Designing a minibinder against Immunity protein 50

A phenylalanine in a loop, beside a proline and an aspartate, marks the binding site on Immunity protein 50 from Bacteroidota. Next to it lie strands bearing hydrophobic side chains and an arginine.

Target sequence, possibly one domain of the protein: MTSQIDIYETKFGQLILSHGPENDFVWSGQINEFPIYIFTKDRNLSNNTIEFVETIVSDIEGYIETSILFMKQTIIREREKYNIKENEYLIILDKNYCPVDQPEFIFYENSSEWSIRFAEGIFSICDPFGIAVTFKFKTPLGVDNLEDSEYID

Starting binder, 67 residues: MVKEITYKEIKEMVKQGKGVPIATVFLWVVKKHDLDNAWVKDEEHDNYIYRKNGKFYITDDEKVLYE

Predicted structure:
Amino acid sequence: MTSQIDIYETKFGQLILSHGPENDFVWSGQINEFPIYIFTKDRNLSNNTIEFVETIVSDIEGYIETSILFMKQTIIREREKYNIKENEYLIILDKNYCPVDQPEFIFYENSSEWSIRFAEGIFSICDPFGIAVTFKFKTPLGVDNLEDSEYID
Amino acid sequence: MVKEITYKEIKEMVKQGKGVPIATVFLWVVKKHDLDNAWVKDEEHDNYIYRKNGKFYITDDEKVLYE
């Protein structure tokens, strides 16, 4: 049964379905070795969702750069909120240094809200969940390391 | 069998080839949105990765997912 074709062709390549039993479907693909994930409630990928994803990933390198700049600016502005150490702050100020790695693109069905999650980073706040920048359409909105929920997990 | 795991443990398993990358992003998403009883299958290793009561688990017994 799991050998049925669960592949969706897009302008940027194939999306392969992984899923749980009910309404928890995840489509996986990549562009330039950057992982792309789309979360859906059923096996259908709406044209609206795919068109949005294709629009964003057509400038994938640009959004990665935008997210890194936004993340740095946000962390500098809200240093106390993110518990940034003094030595980490000095590294952030080095414009020639990229403190995060392994960007992953996370989309949701029929949603203009999406995220770039950097699975690795040199900041202590990247452990263990990484650090992500959430966008609405093409505008970065916030930085999330899931830190506030870490204690009980 | 059911094993409680931490997010760090699943990341390390993936780095060692004992897990699939989708498991880490799945658990991240379900934690971010506070979704419980959601699961994804690791077809390569014949196990399931899920979140229940705010904790992460791995199991090779599909029946556990419906309890």

All structures and binding effects were computed, and none was measured. Each variant was built on the baseline, the best design up to that point. Mutated residues always belong to the binder, and their contact partners to the target.

Variant 1. Threonine 24 to aspartate, lysine 32 to isoleucine and histidine 33 to valine altered the second helix. Thr24 had grazed target Arg117, Lys32 had paired with Asp144 and touched Leu146, and His33 had packed against and hydrogen-bonded to Tyr108. The mutations appeared highly detrimental to predicted binding. No reliable complex emerged, perhaps because isoleucine and valine can form neither polar link.

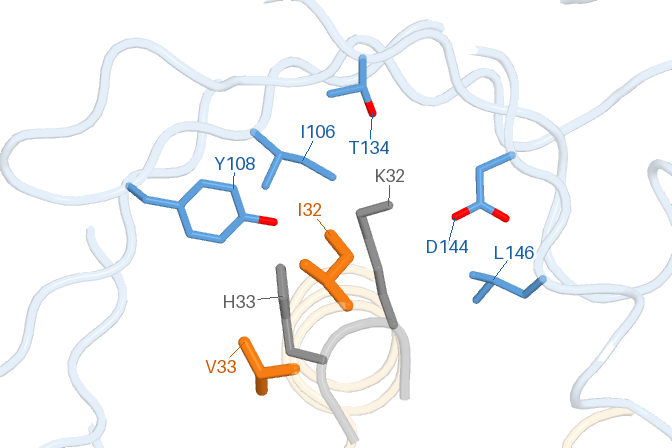
Lysine 32 to isoleucine and histidine 33 to valine, overlaid on the baseline pose near Tyr108, Asp144 and Leu146, with old side chains gray, new ones orange and target residues blue. Each close-up shows one of several predicted models, with close polar atoms joined by dashes; some don't hold up in repeat predictions, and the text doesn't count them.

Variant 2. This combined lysine 8 to valine, histidine 33 to phenylalanine and glutamate 43 to proline. Lys8, in the first helix, had paired with target Asp127 and touched Pro128; His33 had bonded to Tyr108; loop residue Glu43 had no steady partner. Predicted binding came out far weaker than the baseline's. Val8 and Phe33 kept the packing but lost the salt bridge and hydrogen bond, suggesting that packing alone was insufficient.

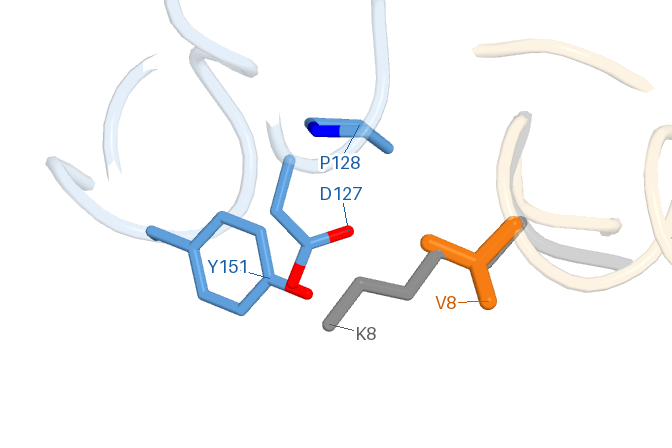
Lysine 8 to valine, near target Asp127 and Pro128.

Variant 3. Lysine 11 to arginine, valine 29 to leucine and lysine 31 to glutamate spanned the first two helices. Lys11 had bonded to target Glu120 and the backbone of Ala119 and Pro128, Val29 had touched Phe39, and Lys31 had lain against Phe129 and Leu146. The target was predicted to be bound much worse. No dependable pose remained to explain why, though Glu31 brought negative charge toward an acidic region.

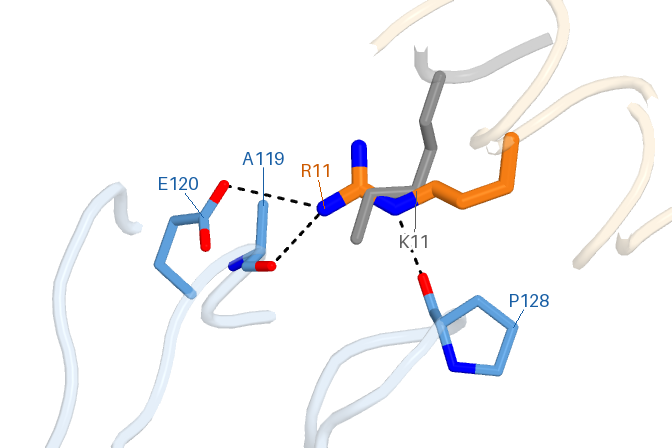
Lysine 11 to arginine, near target Ala119, Glu120 and Pro128.

Variant 4. Tryptophan 28 to tyrosine came with valine 40 to leucine and glutamate 43 to aspartate. Trp28, in the second helix, had nestled among target Ile106, Arg117, Phe129, Ala132 and Leu146, bonding to the Phe129 backbone. Strand residue Val40 had brushed His19, and Glu43 was free. The changes seemed to do little to predicted binding. Tyr28 lost Ala132 and the backbone bond but bonded to Asp144, while Leu40 packed against Ser18 and His19, so gains may have offset losses. The baseline stood.

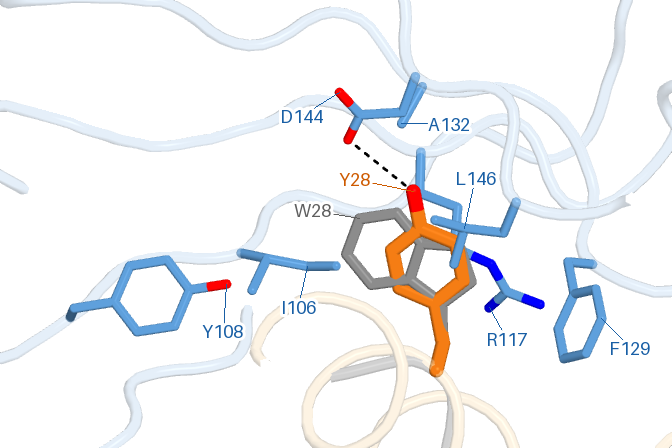
Tryptophan 28 to tyrosine, among target Ile106, Arg117, Phe129 and Asp144.

Variant 5. Lysine 8 to arginine joined valine 40 to leucine and lysine 41 to tyrosine. Lys8 had paired with target Asp127, while both strand residues had only skimmed His19. The modelled interaction gained strength, and all three mutations entered the baseline. Arg8 kept the salt bridge, Leu40 made only light contacts, and Tyr41 formed a backbone-to-backbone hydrogen bond with His19. Better strand pairing may have contributed.

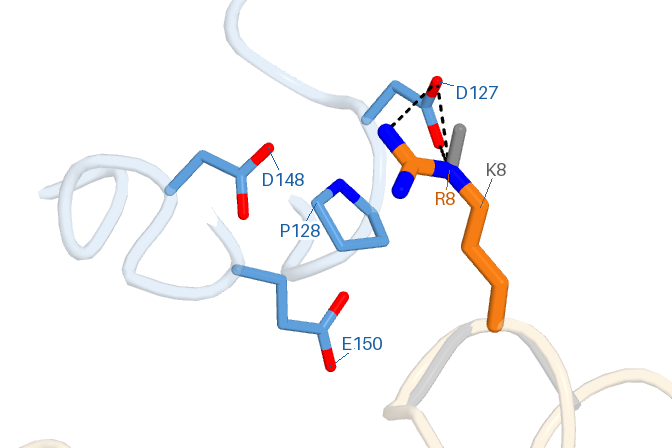
Lysine 8 to arginine, near target Asp127, Pro128 and Asp148.

Variant 6. The mutations were lysine 11 to aspartate and histidine 33 to glutamine. Lys11 had bonded to target Glu120 and the Pro128 backbone, and His33 to Tyr108. Predicted binding deteriorated sharply, leaving no credible pose. Aspartate would probably repel Glu120, and glutamine lacks a ring to lay against Tyr108.

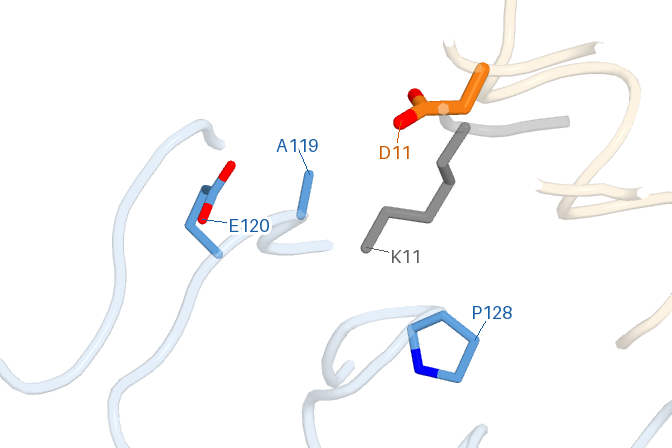
Lysine 11 to aspartate, near target Glu120 and Pro128.

Variant 7. Tyrosine 7 to lysine accompanied leucine 40 to glutamate and tyrosine 41 to phenylalanine. Tyr7, in the first helix, had bonded to target Arg117 and covered Pro128 and Phe129. Leu40 had brushed His19, Gly20 and Val26, and Tyr41 had paired with the His19 backbone. The set appeared very harmful to predicted binding. No trustworthy complex formed, possibly because lysine replaced an aromatic ring with a positive charge beside Arg117.

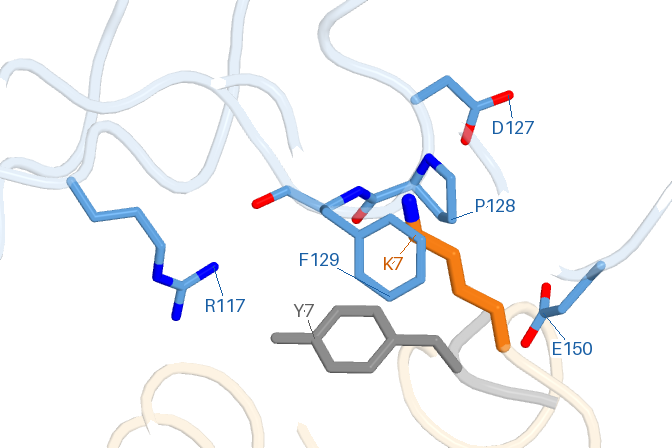
Tyrosine 7 to lysine, overlaid on the baseline pose near target Arg117, Pro128 and Phe129.

Variant 8. This made isoleucine 22 to valine, alanine 38 to serine and glutamate 67 to glutamine. Ile22, in the second helix, had rested on target Val26 and Tyr37, strand residue Ala38 had grazed Asp24, and terminal Glu67 had no partner. Computed binding came out stronger, and this became the baseline. Val22 kept the packing, Ser38 hydrogen-bonded to Asp24, and binder Val29 reached Tyr108. The new bond or a closer helix fit could have helped.

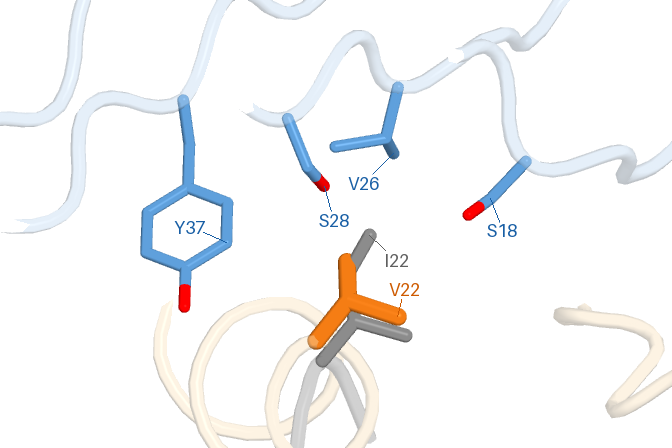
Isoleucine 22 to valine, near target Val26 and Tyr37.

Variant 9. Valine 25 to alanine was paired with tyrosine 48 to tryptophan. Val25, in the second helix, had touched target Tyr37, Phe39 and Ile106; Tyr48, in the third strand, had no lasting contact. The target was predicted to be bound better, and both mutations were kept. Ala25 touched only Tyr37, but binder Val22, Phe26 and Val29 gained Ser18, Asp24 and Ile106, respectively, as though the helix had settled. Trp48 covered Gly20 and Pro21, although Ser38 lost its hydrogen bond.

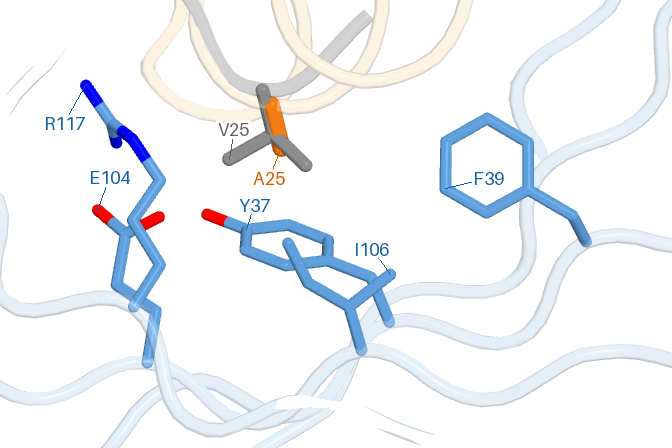
Valine 25 to alanine, near target Tyr37, Phe39 and Ile106.

Variant 10. Glycine 19 to alanine, threonine 24 to leucine and aspartate 46 to glycine affected a loop, the second helix and the third strand. None of these residues had steadily touched the target. The changes seemed to hurt predicted binding badly. No convincing pose was found, and lost side-chain contacts could not explain that.

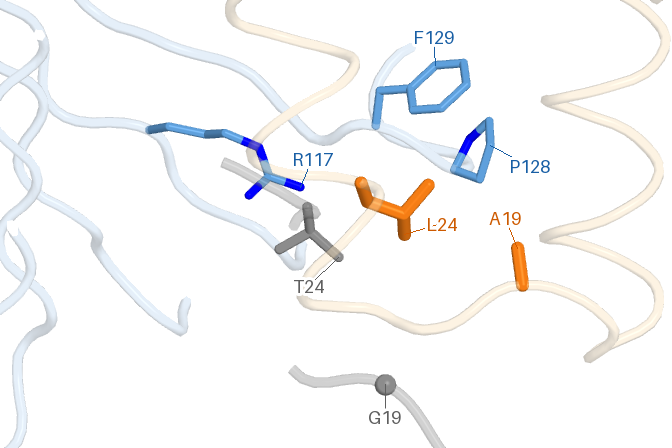
Threonine 24 to leucine and glycine 19 to alanine, with target Arg117, Pro128 and Phe129.

Variant 11. Threonine 24 to leucine returned with leucine 35 to lysine and asparagine 37 to serine. Thr24 and loop residue Leu35 had no steady partners, and strand residue Asn37 had skimmed target Asp24. The modelled interaction lost much of its strength, with no reliable pose. Losing hydrophobic Leu35 might have disturbed the binder's own fold.

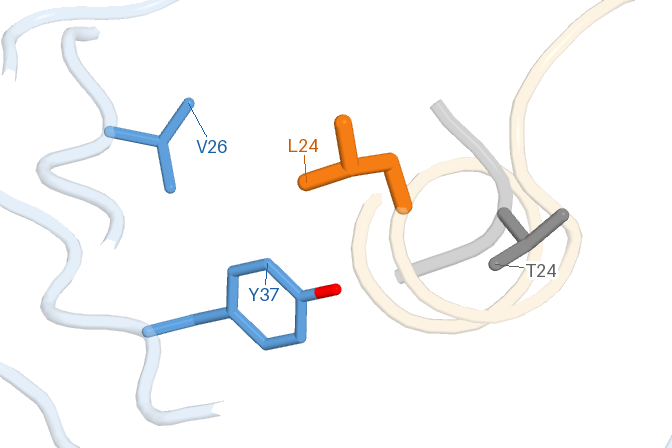
Threonine 24 to leucine, with target Val26 and Tyr37.

Variant 12. Threonine 24 to leucine and aspartate 46 to glycine were joined by aspartate 34 to asparagine, in a loop. None had held a target contact. Predicted binding held steady, and the baseline stayed. Leu24 merely brushed Arg117; binder Arg8 gained a salt bridge to Asp148 while Lys15 lost its bridge to Glu120. This tolerance cast suspicion on Ala19 in variant 10, and on Lys35 or Ser37 in variant 11.

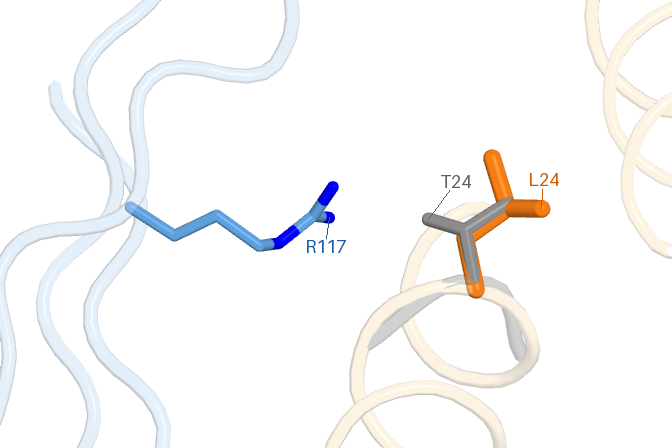
Threonine 24 to leucine, beside target Arg117.

Variant 13. This combined phenylalanine 26 to valine, leucine 40 to lysine and glutamate 43 to isoleucine. In the baseline, Phe26 had touched target Asp24, Leu40 had packed against Ser18 and His19, and Glu43 had bonded to Ser3. The mutations appeared strongly detrimental to computed binding. The binder shifted: Val26 met target Val26 and Phe39, but Lys40, Ile43 and Val22 lost their partners, which probably loosened this side of the interface.

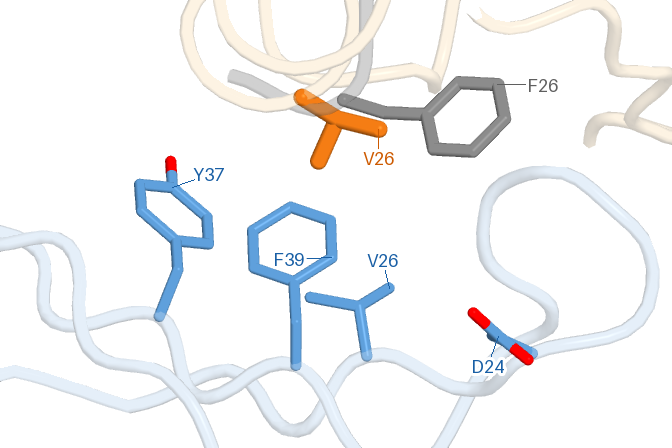
Phenylalanine 26 to valine, near target Asp24, Val26 and Phe39.

Variant 14. Glycine 19 to alanine was combined with aspartate 34 to asparagine, both at loop positions without steady target contacts. Predicted binding came out far weaker, with no dependable pose. Since Asn34 had been tolerated in variant 12, Ala19 was again the likelier cause. The loop may need a backbone shape that only glycine adopts easily.

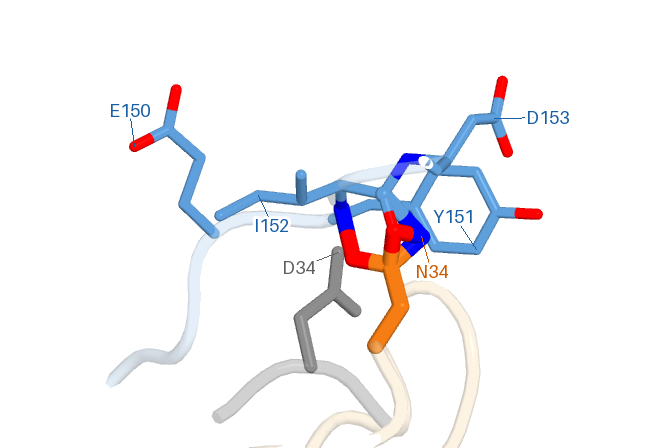
Aspartate 34 to asparagine, with target Glu150, Tyr151, Ile152 and Asp153.

Variant 15. The mutations were tyrosine 7 to phenylalanine and phenylalanine 26 to methionine. Tyr7 had bonded to target Arg117 and covered Pro128 and Phe129; Phe26 had touched Asp24. The target was expected to be bound far worse. In a shifted pose, Phe7 kept its packing and made a backbone bond to Glu150, but had no hydroxyl for Arg117. Met26 moved to Phe39, and binder Trp39 lost its backbone bonds to Gly20 and Asp24. Either mutation could have unseated the binder.

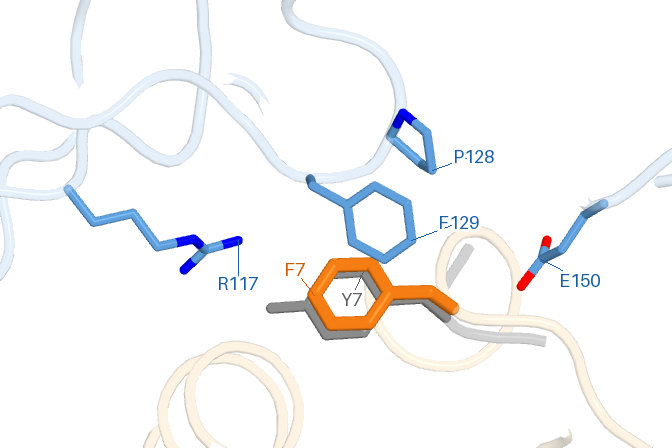
Tyrosine 7 to phenylalanine, near target Arg117, Pro128 and Phe129.

Variant 16. Arginine 8 to phenylalanine came with leucine 40 to histidine. Arg8 had paired with target Asp127 and Asp153, and Leu40 had rested on Ser18 and His19. The changes seemed to hurt predicted binding greatly. Both replacements made only glancing contacts, and binder Trp39 lost its backbone bonds. As with valine, an uncharged residue at position 8 probably left the acidic patch unsatisfied.

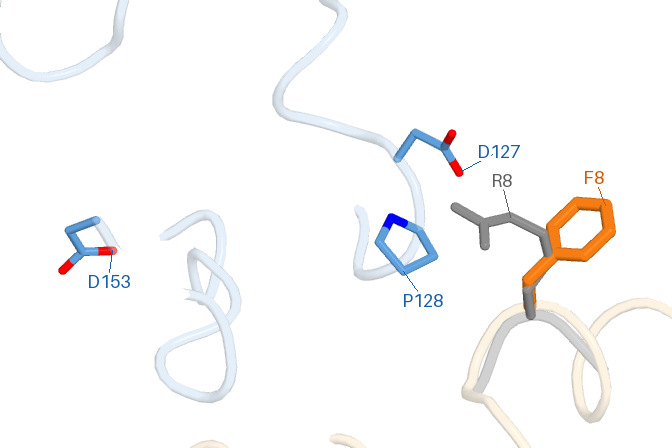
Arginine 8 to phenylalanine, near target Asp127, Pro128 and Asp153.

Variant 17. This made arginine 8 to tryptophan, tryptophan 28 to phenylalanine and serine 38 to lysine. Arg8 had bridged target Asp127 and Asp153, Trp28 had filled the pocket beside Phe129, and Ser38 had grazed Asp24. The modelled interaction weakened drastically, without a credible pose. Position 8 again lacked charge, and phenylalanine, unlike tryptophan or tyrosine, could offer the pocket no hydrogen bond.

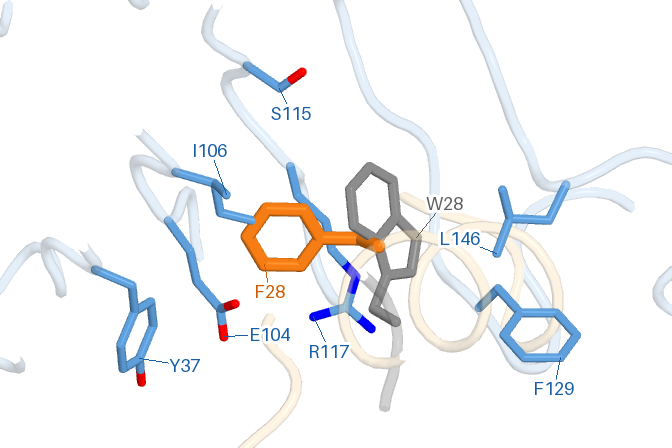
Tryptophan 28 to phenylalanine, overlaid on the baseline pose among target Ile106, Arg117, Phe129 and Leu146.

Variant 18. Lysine 15 to arginine, in the first helix, accompanied lysine 32 to glycine. These lysines had paired with target Glu120 and Asp144, respectively. Predicted binding deteriorated severely, and no reliable complex emerged. Glycine was the likelier cause, since it removes the charge and tends to destabilize helices.

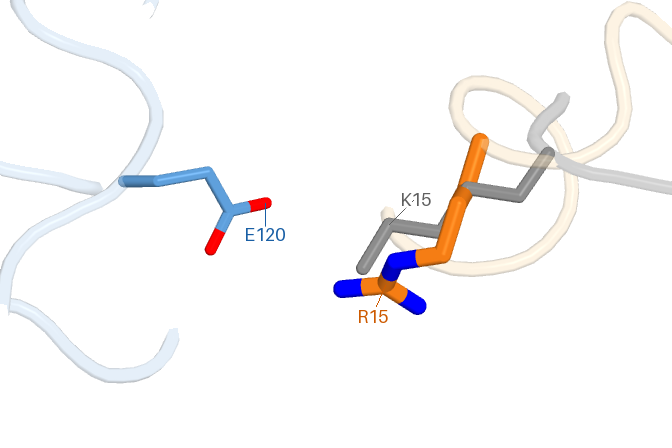
Lysine 15 to arginine, overlaid on the baseline pose beside target Glu120.

Variant 19. Asparagine 37 to glutamine joined leucine 40 to methionine and glutamate 62 to arginine. Asn37 had skimmed target Asp24, Leu40 had packed against Ser18 and His19, and Glu62, in the third helix, had no partner. The set appeared highly detrimental to predicted binding. Met40 touched only lightly, and Gln37 and Arg62 made no steady contact. These small differences did not explain so large a drop.

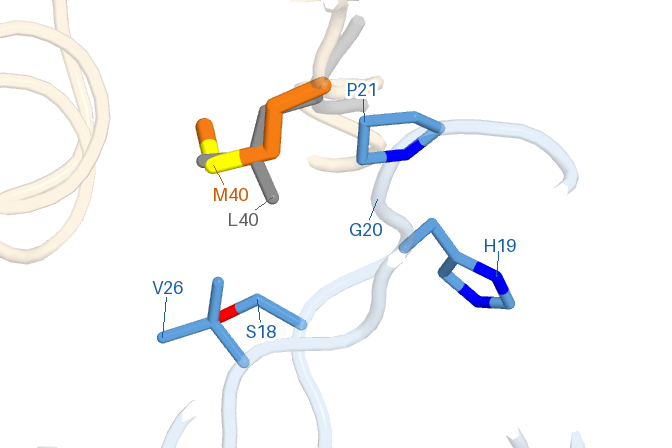
Leucine 40 to methionine, near target Ser18, His19 and Gly20.

The best design was variant 9, which carried the mutations of variants 5, 8 and 9. It was predicted to bind far better than the start, with a confidently modelled interface.

Final binder: MVKEITYREIKEMVKQGKGVPVATAFLWVVKKHDLDNSWLYDEEHDNWIYRKNGKFYITDDEKVLYQ

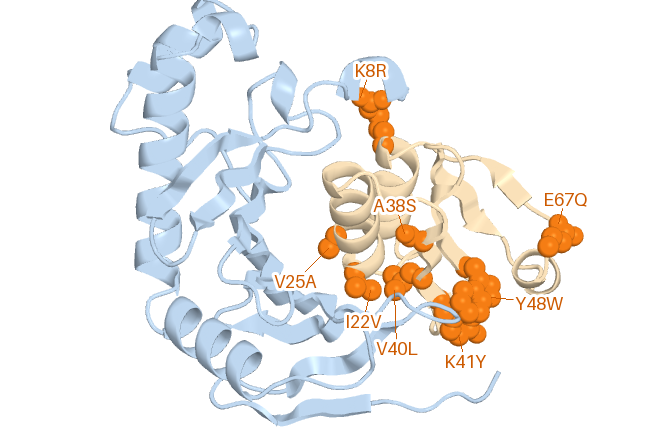
The final complex, with the target pale blue, the binder pale orange and side chains that differ from the start as orange spheres.

Because mutations came in groups, the preferences at single positions remained inferences. The predictions favored a hydrogen-bonding aromatic at binder position 28, beside target Phe129, with Tyr7 bonding to target Arg117 and His33 to Tyr108. Around this core they favored positive side chains facing the target's acids: Arg8 for Asp127 and Asp153, Lys11 and Lys15 for Glu120, Lys31 for Asp148, and Lys32 for Asp144.

Against the target's strands, they favored compact hydrophobic residues (Val22, Ala25 and Val29) alongside Phe26. Along target residues 18 to 21, they favored backbone pairing by binder Trp39 and Tyr41, with packing from Leu40 and Trp48. They argued against removing or reversing the positive charges, replacing Tyr7, Phe26 or His33, putting charged or polar residues at position 40, and adding a side chain at Gly19.